Reading a minibinder against a carbon-nitrogen hydrolase family protein

The target, a carbon-nitrogen hydrolase family protein from Hyphomicrobiales: MSAPMRVAAIPVGPAGHDPDGLWREVEAGVAEAAAAGAGLAILPELTVLPYVAGEDPAHWRHLAEPQDGLTARRMGALARRHGIGLVFGLALSEHGEALPLNAALLAEADGSLVRIAAKRRLPPPLPGERFGEADHFRAGPLDAPAVRVKCPGGSLRIAALVCYDRRFPEAWDAASAGADLVAVLVAGPAPQDPPGFFTGELAGHARRCRVAAVAASRHGIEHGLGRPVRHDGDSLVVGPDGRVLAAWRPDAPSPVIGPVTGSLPDSDRPSLPAA

The starting binder, 71 residues long: SLGEDLDGYYAVFFQLYGLYVEVREQGNIAKIKKLVRLLTENFDEIQELFDNEQYVEAAQIQQQIIDEVRK

Modelled complex:
Amino acid sequence: MSAPMRVAAIPVGPAGHDPDGLWREVEAGVAEAAAAGAGLAILPELTVLPYVAGEDPAHWRHLAEPQDGLTARRMGALARRHGIGLVFGLALSEHGEALPLNAALLAEADGSLVRIAAKRRLPPPLPGERFGEADHFRAGPLDAPAVRVKCPGGSLRIAALVCYDRRFPEAWDAASAGADLVAVLVAGPAPQDPPGFFTGELAGHARRCRVAAVAASRHGIEHGLGRPVRHDGDSLVVGPDGRVLAAWRPDAPSPVIGPVTGSLPDSDRPSLPAA
Amino acid sequence: SLGEDLDGYYAVFFQLYGLYVEVREQGNIAKIKKLVRLLTENFDEIQELFDNEQYVEAAQIQQQIIDEVRK
Repeated sequence: MSAPMRVAAIPVGPAGHDPDGLWREVEAGVAEAAAAGAGLAILPELTVLPYVAGEDPAHWRHLAEPQDGLTARRMGALARRHGIGLVFGLALSEHGEALPLNAALLAEADGSLVRIAAKRRLPPPLPGERFGEADHFRAGPLDAPAVRVKCPGGSLRIAALVCYDRRFPEAWDAASAGADLVAVLVAGPAPQDPPGFFTGELAGHARRCRVAAVAASRHGIEHGLGRPVRHDGDSLVVGPDGRVLAAWRPDAPSPVIGPVTGSLPDSDRPSLPAA
Repeated sequence: SLGEDLDGYYAVFFQLYGLYVEVREQGNIAKIKKLVRLLTENFDEIQELFDNEQYVEAAQIQQQIIDEVRK
């Protein structure tokens, strides 16, 4: 049995009113997670952009970046500087494609970069809004297989779900296959969700799939868009038994850190077989 | 066992989630408001029971909410 790895969720505030301030917040959160002994940290959906889905895509599409662009390079340098794996969101442009992906990327502790997920399920426009995510992004592929992440003290097999994808049991089935951890990257509103549904949904799927889950959500109210956008997600660490091990609190805004047990050699993996 | 009780809690939670999806798809504003109100009123008690590993009791409150909304 390998020792648990500490994994952090780094919730950050709104992106759109102070880009330099946002980067300072990201860098401080990563430094704090590393100082607390985390081997892996998770940042929210579209980490360096506001949640733009309700906005005119013509005004925002130019901010999409390639995998070798400025944001990913800066995240790679940050991961290398602190010796930590770093999962982050990016509006990922690709050659020959009209629309970017709403992607999750991994910067490994050596600074190398790999895409680990692309949002498949794009929510429709909110009531009264002219635009939705499908106007900004193209849908990702159906499958996002887990990747092995080497960290100080061991390795984890990780997969990711971007925001709305977490609502679909089949997305969890696919992501959890061969994974020790499902990272969940979130931003944007869920104005109709009852209290407790974010945590219950996350923890229930973690238990059902027998996989650890770590959610990182943006918090606060996004100003500087056509109208204010409230971020409604939570940030937490959930064990494979469905127990919440750590949760973010607005009165103590620091990274949420909890243990995740990595697998022994492949034959000892706890994932469920296909039905 | 405690594990079986927790399984039961999540089984009822996903029934409650399914009810929520159903009433949203129907556009049933009255039931949506009732569901949200009942969950808000009972949230602290459900959370306290869950935190104390009283999963059967937490699930019973969730089941009562399901039953009340389906009336």

The site centres on a target helix carrying Phe197, Gly200, Glu201, Ala203, Gly204, His205, Arg207 and Arg208. Beside it lie the target's loop from Gln192 to Gly196 and its helical residues Tyr164, Arg167 and Phe168. Every structure and binding outcome here is computed, not measured. Each mutant is built on and compared with the incumbent, the best design so far.

Problem. Binder Leu39, in the second helix, rests against target Pro194, Pro195 and Phe197. How might Leu39 to Val affect recognition of the target?

Solution. Predicted recognition improves, and this mutant becomes the incumbent. Valine keeps the same partners, while binder Tyr20 gains a hydrogen bond to target Asp193 and some contacts elsewhere disappear. The shorter side chain may let the loop settle closer.

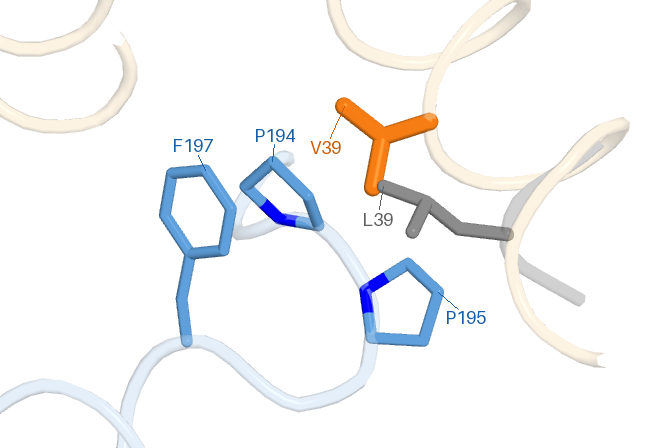
Leu39 to Val, with the old side chain in gray, the new in orange, and target Pro194, Pro195 and Phe197 in blue. Throughout, dashed lines are the polar contacts of just the one model drawn; the text goes by what most predictions agree on, which may be fewer bonds.

Problem. Binder Phe13, in the first helix, lies over target Phe197, Gly200 and Glu201. Up, down or flat: where does Phe13 to Trp send binding?

Solution. Down, in the prediction, so Phe13 stays. Tryptophan reaches the same residues, but its larger ring system may fit less comfortably among them.

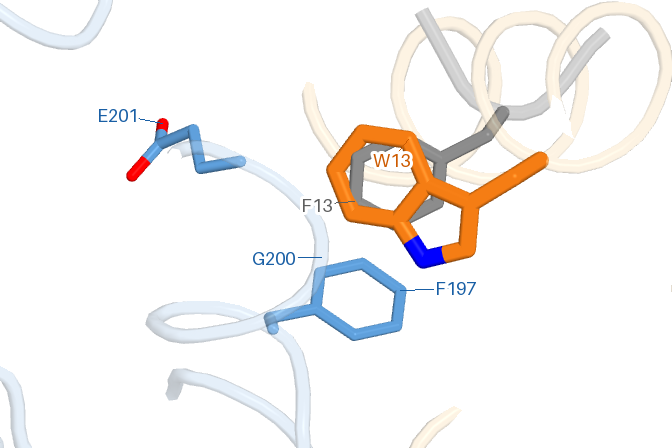
Phe13 to Trp, with target Phe197, Gly200 and Glu201.

Problem. Binder Glu25, in the first helix, hydrogen-bonds to target Tyr164. Is binding weaker or stronger with Glu25 to Trp?

Solution. Neither: predicted binding is about the same, and the incumbent stands. Tryptophan finds no lasting partner, which suggests that the hydrogen bond contributes little.

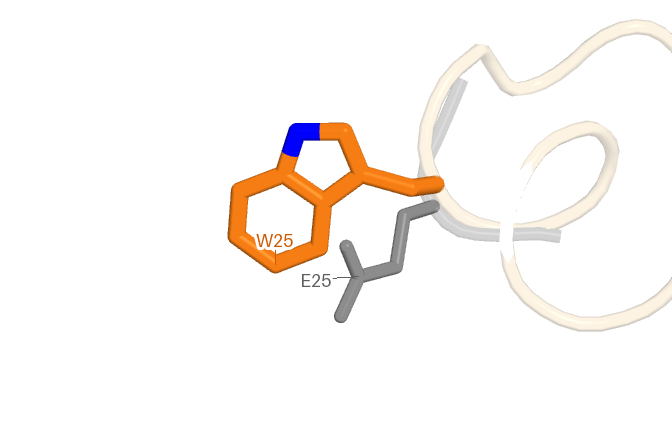
Glu25 to Trp, with the old binder overlaid on the new pose and no target residue near enough to draw.

Problem. Binder Tyr10, in the first helix, touches target Ala203, Gly204 and Arg207. What is Tyr10 to Met likely to do to binding?

Solution. It is predicted to diminish it, so Tyr10 remains. Methionine still meets target Ala203 and Gly204 but loses Arg207. A flat ring probably supports the arginine better than a flexible chain does.

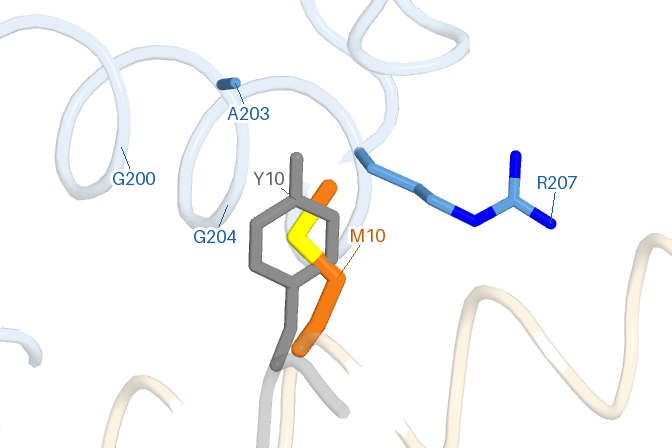
Tyr10 to Met, with target Gly200, Ala203, Gly204 and Arg207.

Problem. One turn along, binder Phe14 covers target Gly204 and His205. Can you work out the effect of Phe14 to Asn on recognition?

Solution. Predicted recognition suffers greatly, and the mutation is dropped. Asparagine makes no stable contact with the target. Glycine leaves a helix surface open, and a short polar side chain seems unable to cover it.

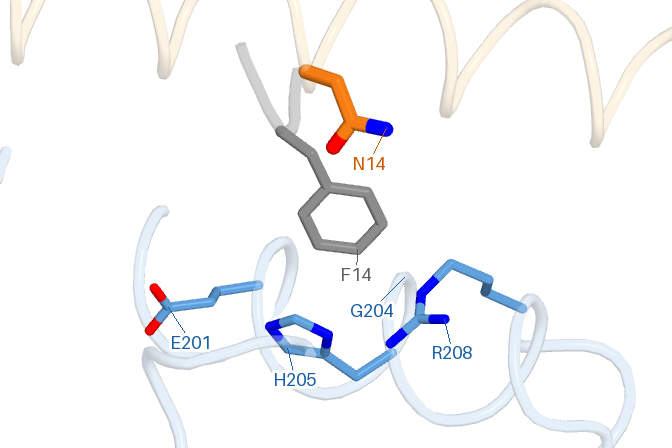
Phe14 to Asn, with target Glu201, Gly204, His205 and Arg208.

Problem. Return to binder Phe13, against target Phe197, Gly200 and Glu201. With Phe13 to Arg, is binding up, down or flat?

Solution. Sharply down, as modelled, and the incumbent holds. This mutant cannot be placed on the target with confidence, so its contacts are unknown. Burying a charge where the ring sat is plausibly costly, even with target Glu201 nearby.

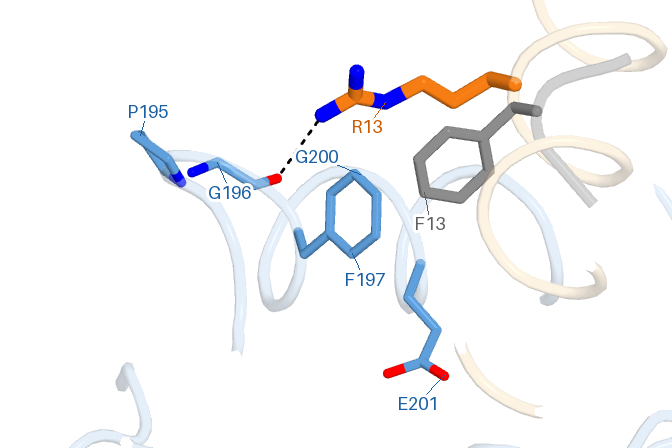
Phe13 to Arg, with target Pro195, Gly196, Phe197, Gly200 and Glu201.

Problem. Phe14 to Ser replaces the binder ring that meets target Gly204 and His205. Weaker or stronger?

Solution. Far weaker, by prediction, so Phe14 is kept. Like asparagine, serine fails to stay in touch with the target. Both results point to a need for a large nonpolar surface here.

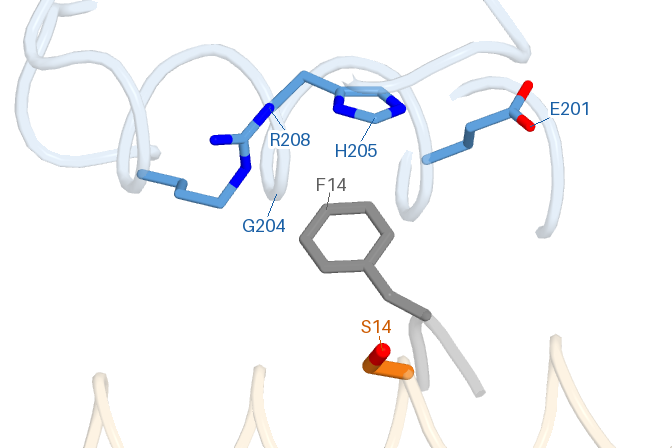
Phe14 to Ser, with target Glu201, Gly204, His205 and Arg208.

Problem. Binder Gly3, early in the first helix, hydrogen-bonds through its backbone to target Arg207. What is Gly3 to Asp likely to do?

Solution. Likely nothing: computed binding hardly moves, and Gly3 stays. Aspartate forms a salt bridge with target Arg207, perhaps adding little because binder Asp7 already pairs with that charge.

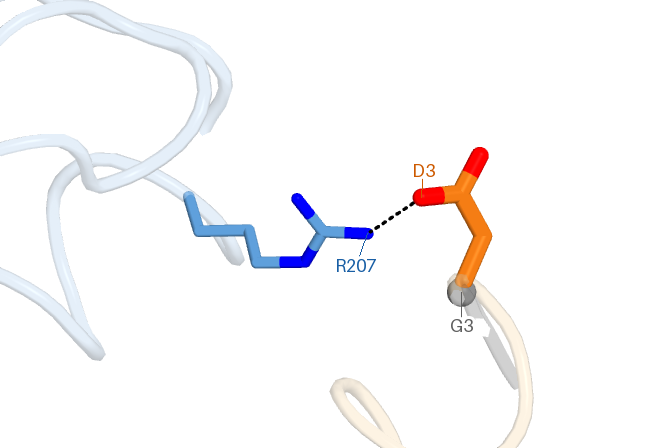
Gly3 to Asp, with target Arg207.

Problem. Binder Val39 sits against target Pro194, Pro195 and Phe197. How would Val39 to Ile affect recognition?

Solution. Predicted recognition looks essentially the same, so valine is retained. Isoleucine touches the same residues. Both branch next to the backbone, unlike leucine, so shape may matter more here than size alone.

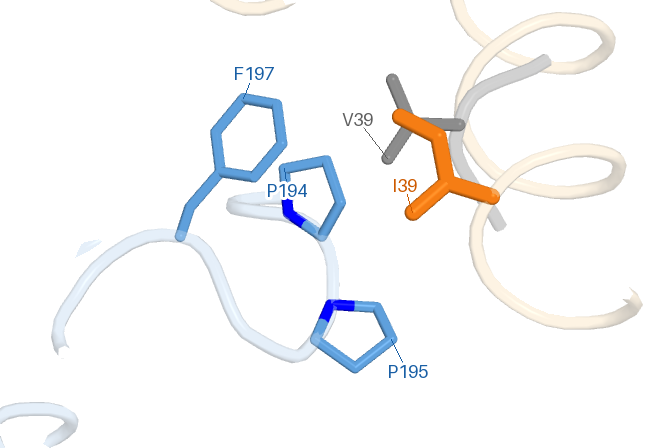
Val39 to Ile, with target Pro194, Pro195 and Phe197.

Problem. Binder Leu35, in the second helix, only grazes target Pro194. Up, down or flat for Leu35 to Lys?

Solution. Predicted binding goes far down, and Leu35 stays. Lysine has no persistent target contact, the binder shifts, and its Tyr20 loses packing against target Pro194 and Phe197. Leucine may brace the binder's own helices in a way a charged residue cannot.

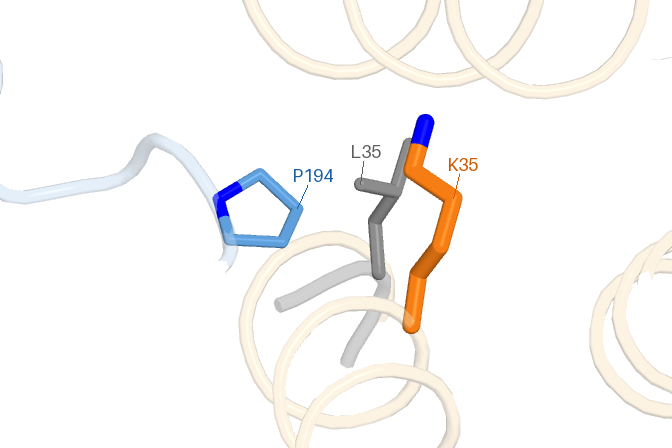
Leu35 to Lys, with target Pro194.

Problem. Phe13 to Leu changes the binder side chain spanning target Phe197, Gly200 and Glu201. Is the mutant weaker or stronger?

Solution. Much weaker in the prediction, and it is set aside. Leucine reaches only target Gly200, while binder Tyr17 trades hydrogen bonds with the side chains of target Arg167 and Glu201 for bonds to the target backbone. Taken with tryptophan and arginine, this suggests that the position needs phenylalanine's size and flatness as well as its nonpolar character.

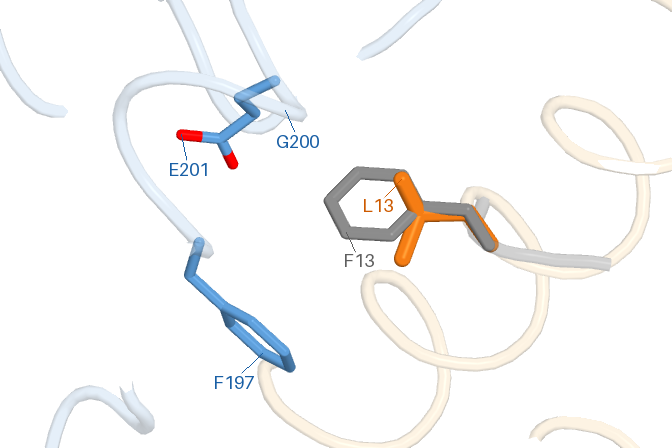
Phe13 to Leu, with target Phe197, Gly200 and Glu201.

Problem. Binder Asp7, in the first helix, forms a salt bridge with target Arg207. What is Asp7 to Glu likely to do to binding?

Solution. It is expected to diminish it greatly, so Asp7 remains. The salt bridge survives, but the binder sits differently. Accommodating the longer side chain may displace the helix, though the contacts alone do not explain so large a loss.

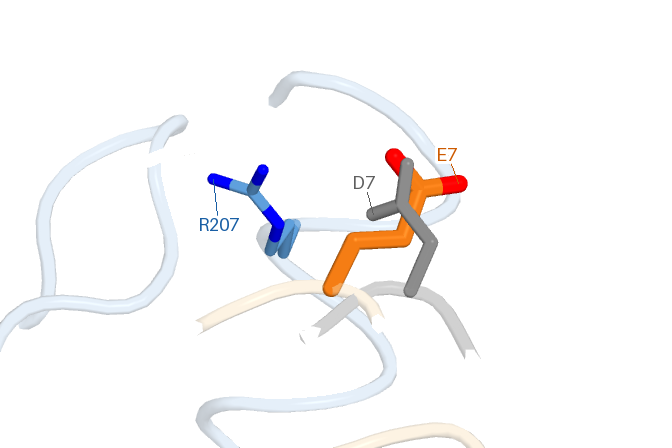
Asp7 to Glu, with target Arg207.

Problem. Binder Tyr17, in the first helix, hydrogen-bonds to target Arg167 and Glu201 and leans on both, as well as on Phe197. What effect might Tyr17 to Val have on recognition?

Solution. Predicted recognition improves, making this mutant the incumbent. Valine gives up the hydrogen bonds and the contact with target Arg167 but still touches Phe197 and Glu201, and binder Phe14 now reaches target Arg208. Less bulk may allow a closer fit that outweighs the lost bonds.

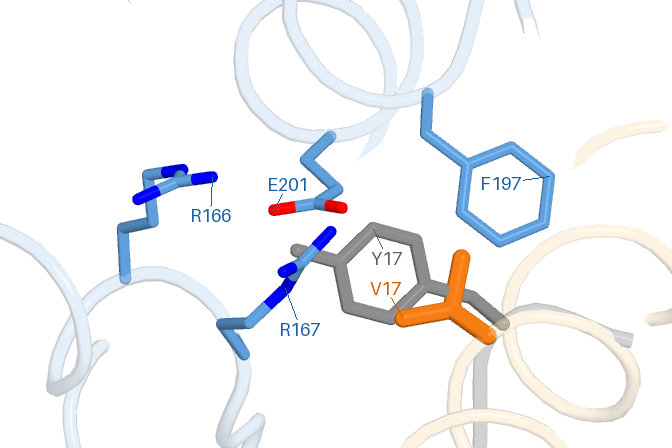
Tyr17 to Val, with target Arg166, Arg167, Phe197 and Glu201.

Problem. Binder Ala11, in the first helix, has no regular partner on the target. Does Ala11 to Tyr leave binding up, down or flat?

Solution. Flat, as computed, and alanine stays. Tyrosine also finds no steady partner, probably because this position lies off the binding face.

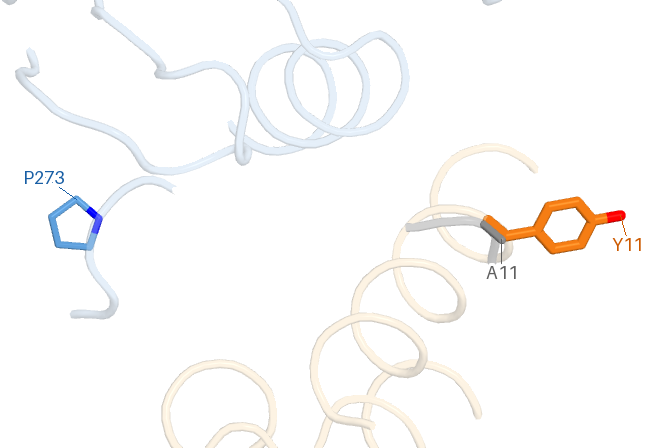
Ala11 to Tyr, with target Pro273.

The best design of the series carries Leu39 to Val and Tyr17 to Val. Its predicted binding is far better than that of the start, and its interface is modelled with confidence.

Its sequence: SLGEDLDGYYAVFFQLVGLYVEVREQGNIAKIKKLVRLVTENFDEIQELFDNEQYVEAAQIQQQIIDEVRK

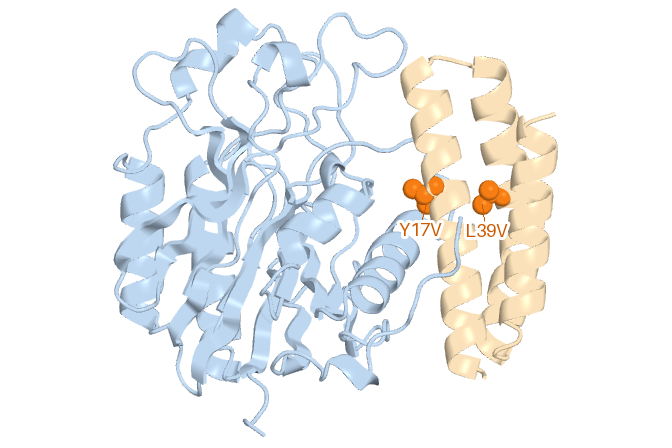
The whole final complex, with the target in pale blue, the binder in pale orange and the side chains that differ from the start as orange spheres.

Against this target, the predictions favor a row of binder aromatics along the helix that bears target Gly200 and Gly204: Tyr10, Phe13 and Phe14. They favor the short acid Asp7 opposite target Arg207, a compact valine at binder position 17, and valine or isoleucine at binder position 39, against the target's loop prolines. Binder Leu35 appears to give nonpolar support, and binder Tyr20 bonds to the target loop, though no mutant tests it directly.

The changes to avoid in the binder, by these predictions, are small polar residues at 14, lysine at 35, a longer acid at 7, loss of the ring at 10, and a bulkier, charged or nonaromatic residue at 13. Extra charge at 3 and large rings at 11 or 25 bring no predicted gain.